# Fitting an antibody to a GntR-type helix-turn-helix domain

How does an antibody grip a surface where charged side chains, hydrophobic patches and exposed backbone lie side by side? Covering nonpolar atoms is favorable, but every polar group stripped of water needs a new partner. That is the problem posed by our target, an HTH gntR-type domain-containing protein from Eubacteriales.

Target: MKADQGNNLSEMVYHYLLDMILSMKIKPGDRIPEARIATQFGISRTPIRDAMKQLANDGILNIYPNRFAEVKM

Starting antibody Fv: VH: EVQLVESGGGLVQPGGSLRLSCAASGFTINDLPIHWVRQAPGKGLEWVASITPKYGYISYADSVKGRFTISADTSKNTAYLQMNSLRAEDTAVYYCARIEEPPNPASDDPPGWAYWGQGTLVTVSS VL: DIQMTQSPSSLSASVGDRVTITCRASQSIDGDLAWYQQKPGKAPKLLIYSTSKLQSGVPSRFSGSRSGTDFTLTISSLQPEDFATYYCQQYDSGSGYTFGQGTKVEIK

Modelled complex:
Amino acid sequence: MKADQGNNLSEMVYHYLLDMILSMKIKPGDRIPEARIATQFGISRTPIRDAMKQLANDGILNIYPNRFAEVKM
Amino acid sequence: EVQLVESGGGLVQPGGSLRLSCAASGFTINDLPIHWVRQAPGKGLEWVASITPKYGYISYADSVKGRFTISADTSKNTAYLQMNSLRAEDTAVYYCARIEEPPNPASDDPPGWAYWGQGTLVTVSS
Amino acid sequence: DIQMTQSPSSLSASVGDRVTITCRASQSIDGDLAWYQQKPGKAPKLLIYSTSKLQSGVPSRFSGSRSGTDFTLTISSLQPEDFATYYCQQYDSGSGYTFGQGTKVEIK
């Protein structure tokens, strides 16, 4: 259950974040609101961090030391 | 107006079962978590279980794992707590609760549990 | 598991007093900490979320702060309606949801 749910949750968070970024609800230079998303969806931070890594690999986020990410220009 | 109303509490013998309901109005129980919290007489608050119905993400406190099952029926806008193999220490008022709708997508402030029902009493006694 | 230890367990104070309740986390946590007020026979009422954010409709005499793993609820001038039990809660979903054991505030 957790492995399947973790993969599905990471993909869900990826698309949620992408939609927020493309609609400018999270703007270039903003940090990703990891704590709020975890609480809002009732999930751990792990699938959120996995989604942030994938967005960074796709060139949409910058990930910095101390584990924050922000939207690229 | 957001409301949560618990029902299904009552007196049950040890080893017995009960099903609690948390009926929601003023919002749809789809994409926000619903939490069950209990309070034994004269004691503090203890989290029991949570569900986020849209994604099926479920978690349980260790004290109830394997005995309690949380579920939701979105067509009835209701969450459920199926309690099996009940013990005397499960005696408590059971509340359901949820967060306030997040207002700002860019804010990192996690909303607290602003909405609570009135509670339903479960008594497990011979 | 994160444990939240409140102190004191109970206190008595007069109307107008400044009251401070402390909640200590057993390990470092993020700012996912809330304070609730509960009166006898009632559901808990959210006062403070995200460590220091005042919930809408809550009087400004309530405030929250943090120093390391110590979280503090302050009532700047105690009112008769503040007789209640207060709970802190750690609510990071990945760590479970943990309440302190409660602090009973009695008005002299």

The prefixes H: and L: mark the antibody's heavy and light chains, and target residues have no prefix. Numbering is sequential along each chain. All structures and outcomes here come from computational prediction and evaluation of the interface, with nothing measured.

## H:Y57H and H:D108N

H:Tyr57, in CDR-H2, rests on Leu9, Gly42 and Ile43. H:Asp108, in CDR-H3, touches Pro33 and Ala35 and hydrogen-bonds to the Glu34 and Ala35 backbone. What do histidine and asparagine do here?

Predicted affinity increases, and both mutations are carried forward. H:His57 adds a hydrogen bond to the Gly42 backbone, while H:Asn108 keeps the backbone bonds without placing a negative charge near Glu34. Either could be responsible.

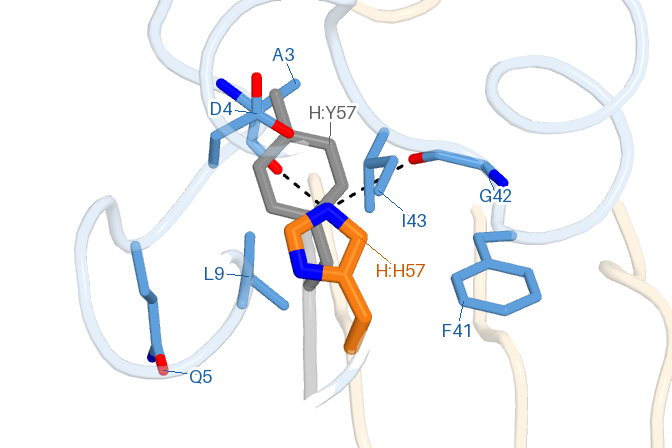
H:Y57H near Leu9, Gly42 and Ile43, with the old side chain gray, the new one orange and target residues blue. Only one of the repeated predictions is pictured each time, with dashes for its possible hydrogen bonds; the text follows the consensus of the predictions, so the two can differ.

## H:S107D

H:Ser107 bonds to Arg36 through its backbone. Does an acidic side chain matter here?

Computed binding is about the same, so serine stays. The bond persists, and aspartate forms no salt bridge, probably because its side chain is out of reach.

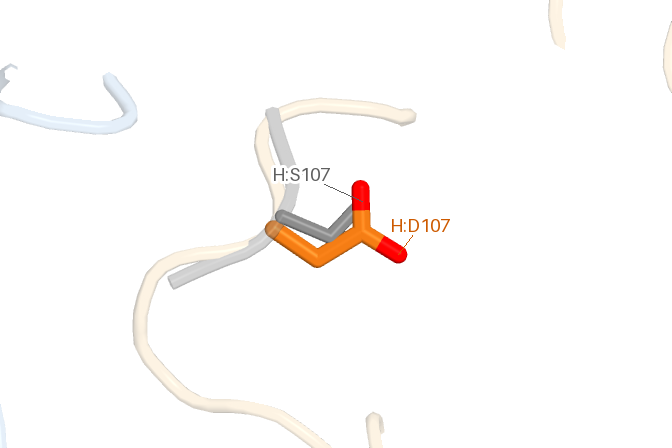
H:S107D, with no target residue near enough to draw.

## H:N108F and L:Y91L

H:Asn108 holds the Glu34 and Ala35 backbone, while L:Tyr91, in CDR-L3, grazes Thr39. What if both become nonpolar?

The design is predicted to bind more weakly. H:Phe108 lies against Arg31, Ile32 and Pro33, and L:Leu91 against Thr39. That packing may not repay the lost backbone bonds or the loss of L:Asp32's salt bridge to Arg45.

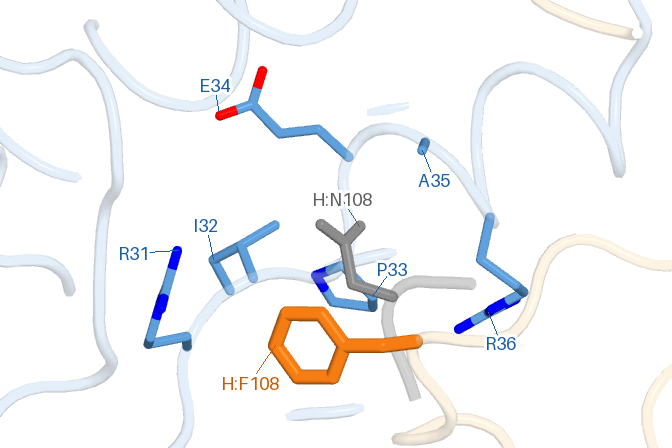
H:N108F beside Arg31 through Arg36.

## H:P110S

H:Pro110 sits against Ala35 and Thr39. How does serine compare?

Computed binding goes down, although serine still touches Ala35 and gains a hydrogen bond to Thr39. Proline's ring restricts the backbone, so it probably helps hold CDR-H3 in shape.

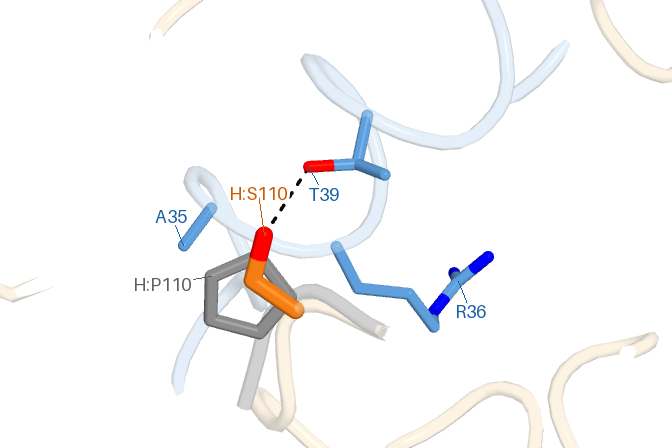
H:P110S with Ala35, Arg36 and Thr39.

## H:P105Q and H:P111Y

H:Pro105 makes a backbone hydrogen bond to Arg36, and H:Pro111 leans on Thr39. What happens with longer side chains?

The predicted effect is negative. Glutamine adds hydrogen bonds to Tyr16 and Arg36 and touches Lys25, but tyrosine only brushes Arg36 and Thr39. Lost packing or loop rigidity may outweigh the new bonds.

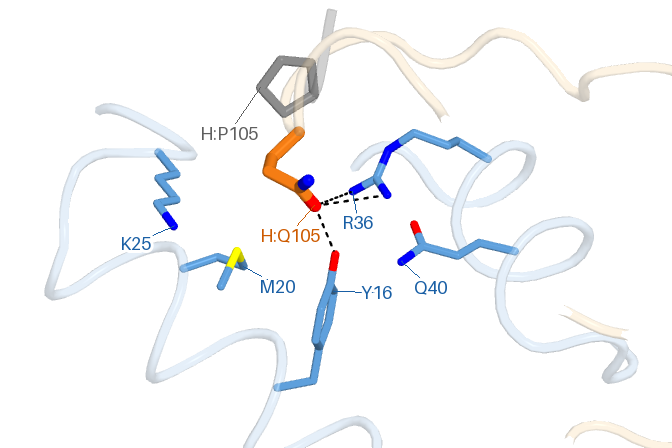
H:P105Q near Tyr16, Lys25 and Arg36.

## H:Y55F and H:N104R

H:Tyr55 covers Met12 and Phe41, whereas H:Asn104 hardly reaches Arg36. What follows from removing the hydroxyl of one and giving the other a positive charge?

Predicted affinity is essentially unchanged, and neither mutation is kept. Phenylalanine retains the hydrophobic patch and adds Leu9 and Ile43, while arginine remains peripheral. The hydroxyl seems dispensable in this design.

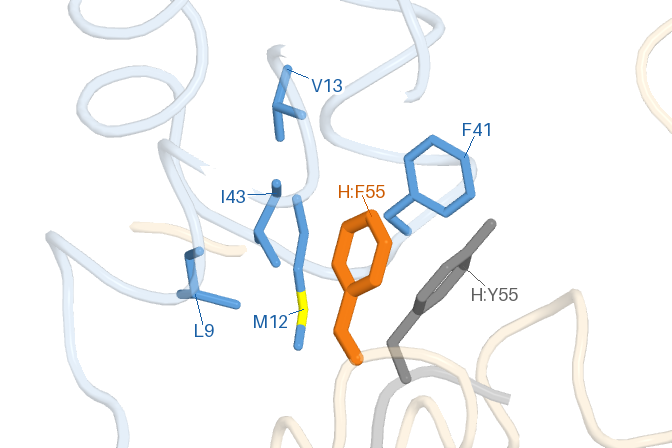
H:Y55F among Leu9, Met12, Phe41 and Ile43.

## H:S107D and H:P110T

H:Ser107 bonds to Arg36, and H:Pro110 contacts Ala35 and Thr39. How do aspartate and threonine fare together?

Computed binding goes down sharply. The antibody shifts, H:Thr110 bonds to Arg45, and H:Pro102, H:Pro105 and H:Asp107 lose hold of Arg36. Since H:S107D alone is neutral, the missing proline is the likelier cause.

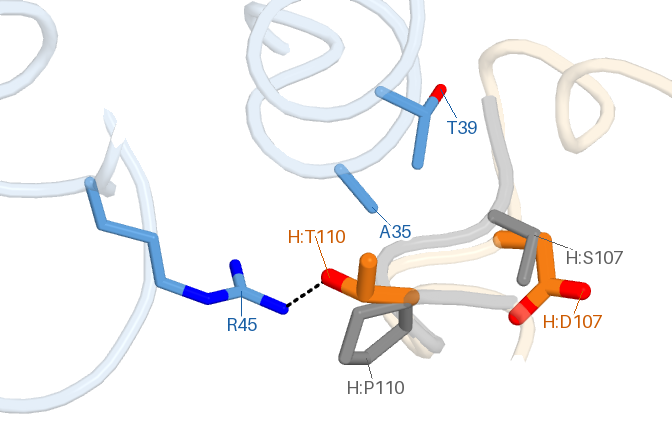
H:P110T and H:S107D near Ala35, Thr39 and Arg45, with the old binder laid onto the new pose.

## H:N108F and L:Y97I

H:Asn108 bonds to the target backbone, and L:Tyr97 skims Gly42. What about phenylalanine paired with isoleucine?

Predicted affinity decreases greatly. The antibody cannot be placed reliably, so there are no trustworthy contacts to explain the result.

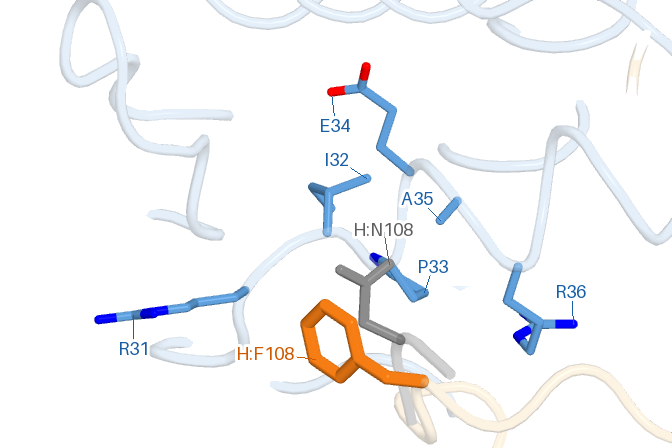
H:N108F with Arg31 through Arg36.

## H:T52V and H:P102R

H:Thr52 touches Phe41 and bonds to its backbone, while H:Pro102 rests on Arg36. What do valine and arginine bring?

The pair is predicted to diminish binding. Both keep their packing partners, but valine lacks the hydroxyl for the hydrogen bond. That loss, or a positive charge beside Arg36, could be the cost.

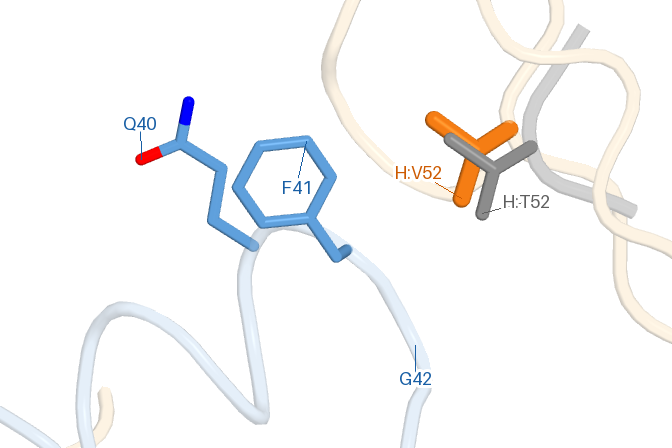
H:T52V beside Gln40, Phe41 and Gly42.

## H:Y55G and L:G96A

H:Tyr55 lies over Met12 and Phe41, and L:Gly96 has no lasting contact. What if the first loses its side chain and the second gains a methyl?

Computed binding goes down. H:Gly55 scarcely reaches Gln5 and Leu9, and L:Ala96 finds no partner. H:Lys54 now touches Met12, but L:Asp32 and L:Asp92 lose their salt bridges to Arg45. Poorer hydrophobic cover and the lost bridges may both contribute.

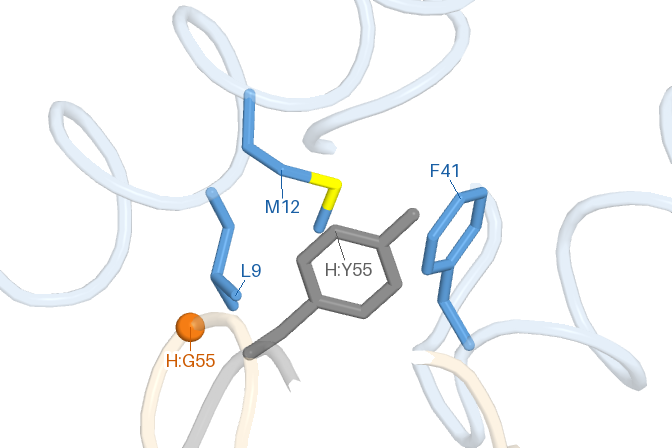
H:Y55G with Leu9, Met12 and Phe41.

## H:Y55T and L:D30G

Suppose threonine replaces H:Tyr55 on that patch, while glycine replaces L:Asp30, a CDR-L1 salt-bridge partner of Arg45. What then?

Predicted affinity holds about level, and the best design so far stands. Threonine contacts Leu9 and Met12, suggesting that a modest side chain can serve here. Glycine loses the bridge, perhaps tolerably because other aspartates still meet Arg45.

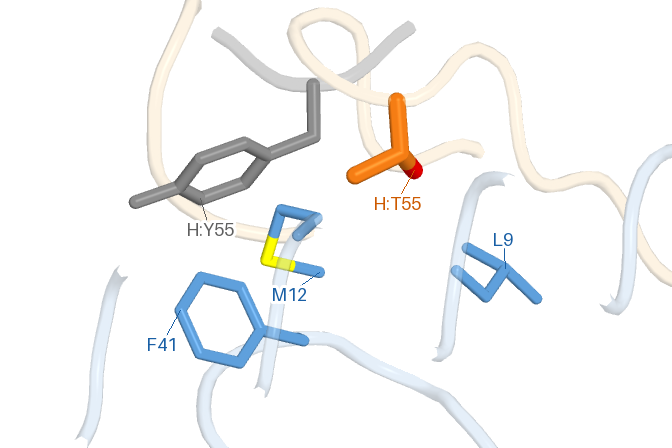
H:Y55T with Leu9, Met12 and Phe41.

## L:Y91T and L:D92Y

L:Tyr91 grazes Thr39, and L:Asp92 forms a salt bridge with Arg45. What comes of shrinking one and making the other aromatic?

The design is predicted to bind more tightly and becomes the best design so far. L:Thr91 settles against Thr39 with a backbone hydrogen bond, while L:Tyr92 only brushes Arg45.

CDR-H2 changes too: H:Lys54 pairs with Asp19, H:Tyr55 reaches Tyr16 and H:His57 reaches Met12, though the bonds from H:Thr52 to Phe41 and H:His57 to Gly42 disappear. The gain may reflect this wider resettling, and neither mutation can be credited alone.

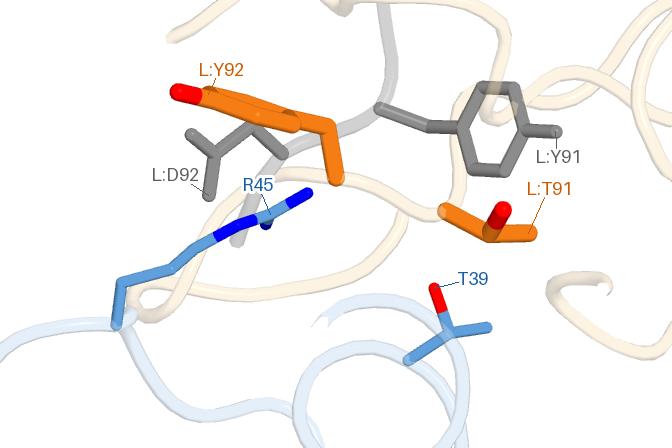
L:Y91T and L:D92Y with Thr39 and Arg45.

## H:P110W

H:Pro110 still contacts Ala35 and Thr39. How does a large aromatic side chain compare?

The predicted effect is strongly negative. Tryptophan touches Arg36, Thr39 and Gln40, but H:Pro102 leaves Arg36 and H:Pro111 leaves Thr39. As with serine and threonine, the loop seems to miss proline's compact, rigid shape.

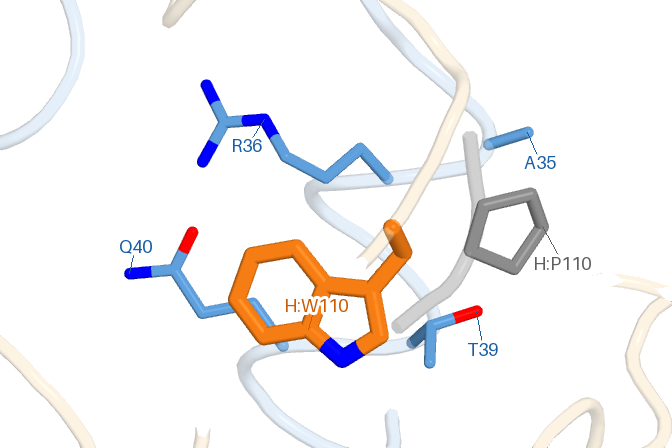
H:P110W near Ala35, Arg36, Thr39 and Gln40.

## H:P105Y

H:Pro105 now touches Lys25 as well as bonding to Arg36. What does an aromatic ring do at this proline?

Computed binding goes up, and the mutation is kept. Tyrosine preserves both contacts and extends to Met20. Elsewhere, H:Asp31 pairs with Lys25, and H:Tyr55 touches and hydrogen-bonds to Asp19. The broad ring plausibly suits methionine and the nonpolar stem of lysine.

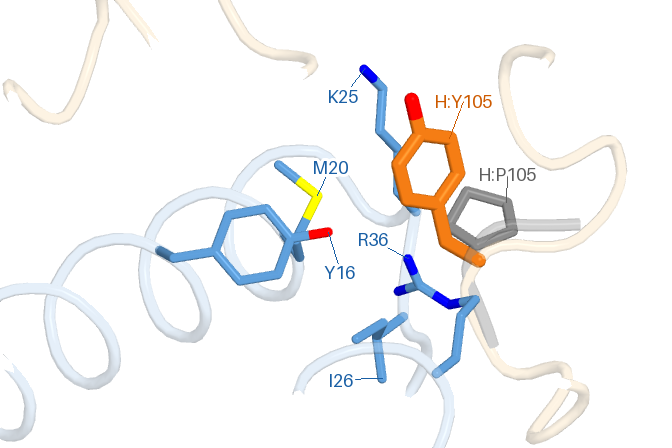
H:P105Y near Met20, Lys25 and Arg36.

## H:N108Y and H:P111S

H:Asn108 now bonds to the backbone from Glu34 to Arg36, and H:Pro111 rests on Arg36 and Thr39. What do tyrosine and serine change?

Predicted affinity decreases. Tyrosine keeps only the contact with Pro33, serine has no steady partner, and L:Asp30 loses its bridge to Arg45. New CDR-L3 contacts with Ala38 and Ile43 apparently cannot compensate.

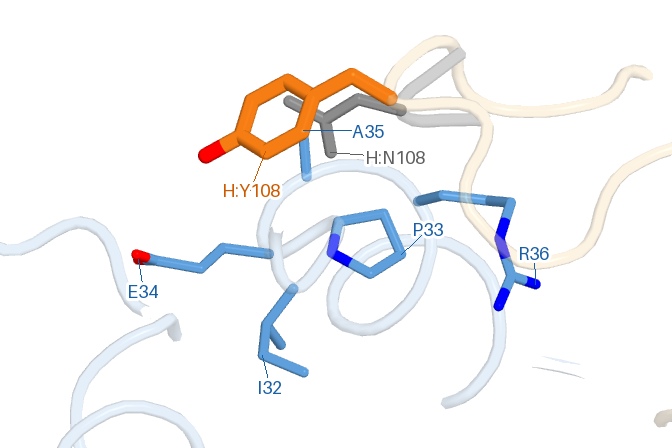
H:N108Y beside Ile32 through Arg36.

## H:H57S and H:Y105P

H:His57 touches Met12 and Phe41 and bonds to the Phe41 backbone, while H:Tyr105 covers Met20 and Lys25. What if the first becomes serine and the second returns to proline?

The design is predicted to bind far more weakly. Serine bonds to the Gly42 backbone but gives up the packing. Proline still reaches Met20 and Lys25, yet the salt bridges to Lys25 and Asp19 vanish. The larger rings may support the surrounding contacts.

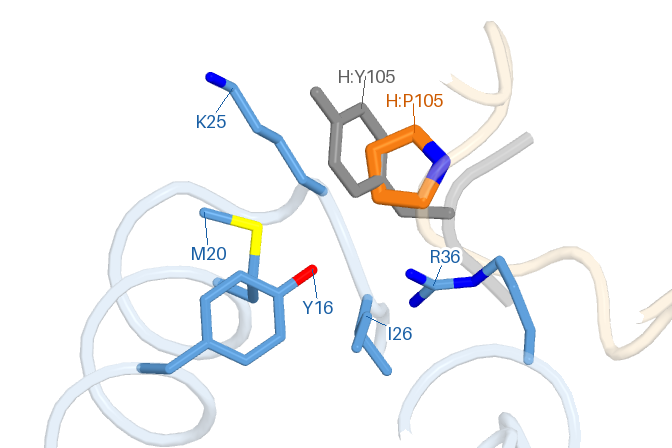
H:Y105P near Met20, Lys25 and Arg36.

## H:Y105T

What if only H:Tyr105 changes, with threonine taking its place by Met20 and Lys25?

Computed binding goes down. Threonine keeps Lys25 and the backbone bond to Arg36 but misses Met20. H:Asp31 also loses its salt bridge, and H:His57 its packing against Phe41, again suggesting that tyrosine steadies contacts beyond its own.

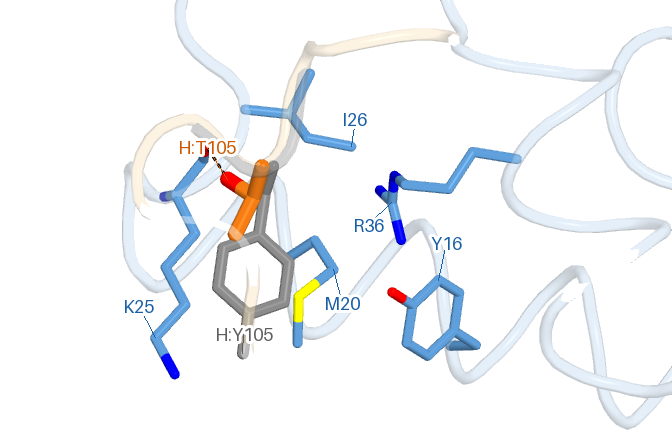
H:Y105T near Met20, Lys25 and Arg36.

## H:E101G and L:Y97T

H:Glu101 just reaches Lys25, while L:Tyr97 now hydrogen-bonds to the backbone of Thr39, Gln40 and Gly42. What does shortening both do?

It is predicted to diminish binding greatly. Neither replacement stays in contact with the target, and H:Asp31 loses its bridge to Lys25. Threonine is probably too short to deliver its hydroxyl to that backbone, though glycine may also loosen CDR-H3.

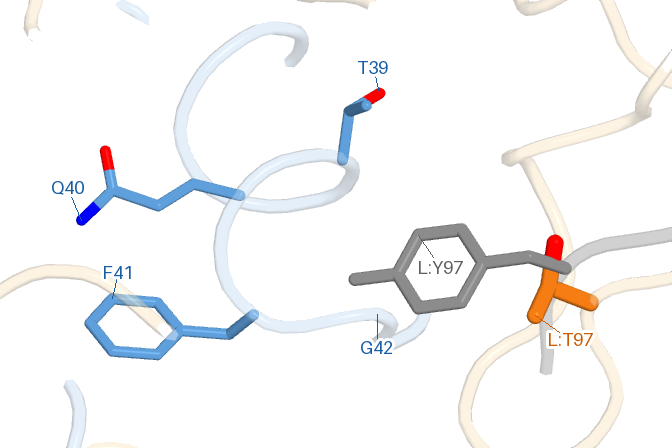
L:Y97T beside Thr39 through Gly42.

## What this target wants

The best design overall carries H:Y57H, H:P105Y, H:D108N, L:Y91T and L:D92Y. It is predicted to bind far more tightly than the start, with moderate confidence in the modelled interface.

Final design: VH: EVQLVESGGGLVQPGGSLRLSCAASGFTINDLPIHWVRQAPGKGLEWVASITPKYGHISYADSVKGRFTISADTSKNTAYLQMNSLRAEDTAVYYCARIEEPPNYASNDPPGWAYWGQGTLVTVSS VL: DIQMTQSPSSLSASVGDRVTITCRASQSIDGDLAWYQQKPGKAPKLLIYSTSKLQSGVPSRFSGSRSGTDFTLTISSLQPEDFATYYCQQTYSGSGYTFGQGTKVEIK

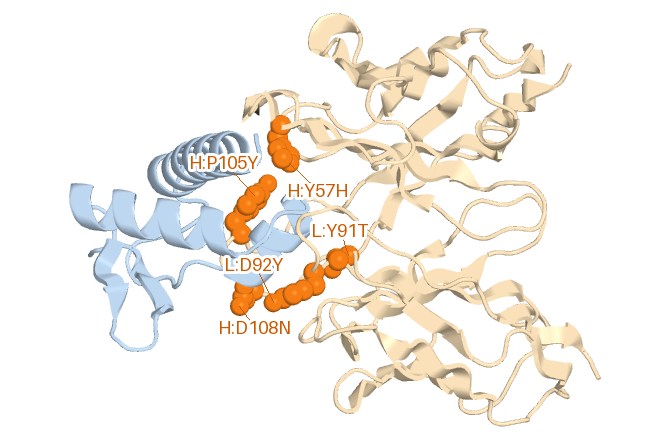
The final complex, with the target pale blue, the binder pale orange and side chains that differ from the start as orange spheres.

In CDR-H3, the predictions favor tyrosine at H:105 over Met20 and Lys25, and proline at H:110 against Ala35 and Thr39. Single mutations support both. Paired mutations suggest, less directly, a small hydrogen-bonding side chain at H:108 for the Glu34 to Arg36 backbone, and proline at H:111.

In CDR-H2, they favor histidine at H:57 and enough side chain at H:55 to cover the patch around Met12. In CDR-L3, they favor L:Thr91 together with L:Tyr92, and the long reach of L:Tyr97 to the backbone near Gly42. Complementary charges complete the modelled interface: H:Asp31 for Lys25, H:Lys54 for Asp19, and L:Asp30 and L:Asp32 for Arg45.

The predictions argue against replacing H:Pro110 and, on paired evidence, against aromatics at H:108, glycine at H:55 and shorter side chains at H:57 or L:97. An added contact is worth judging by what the rest of the interface gives up to make it.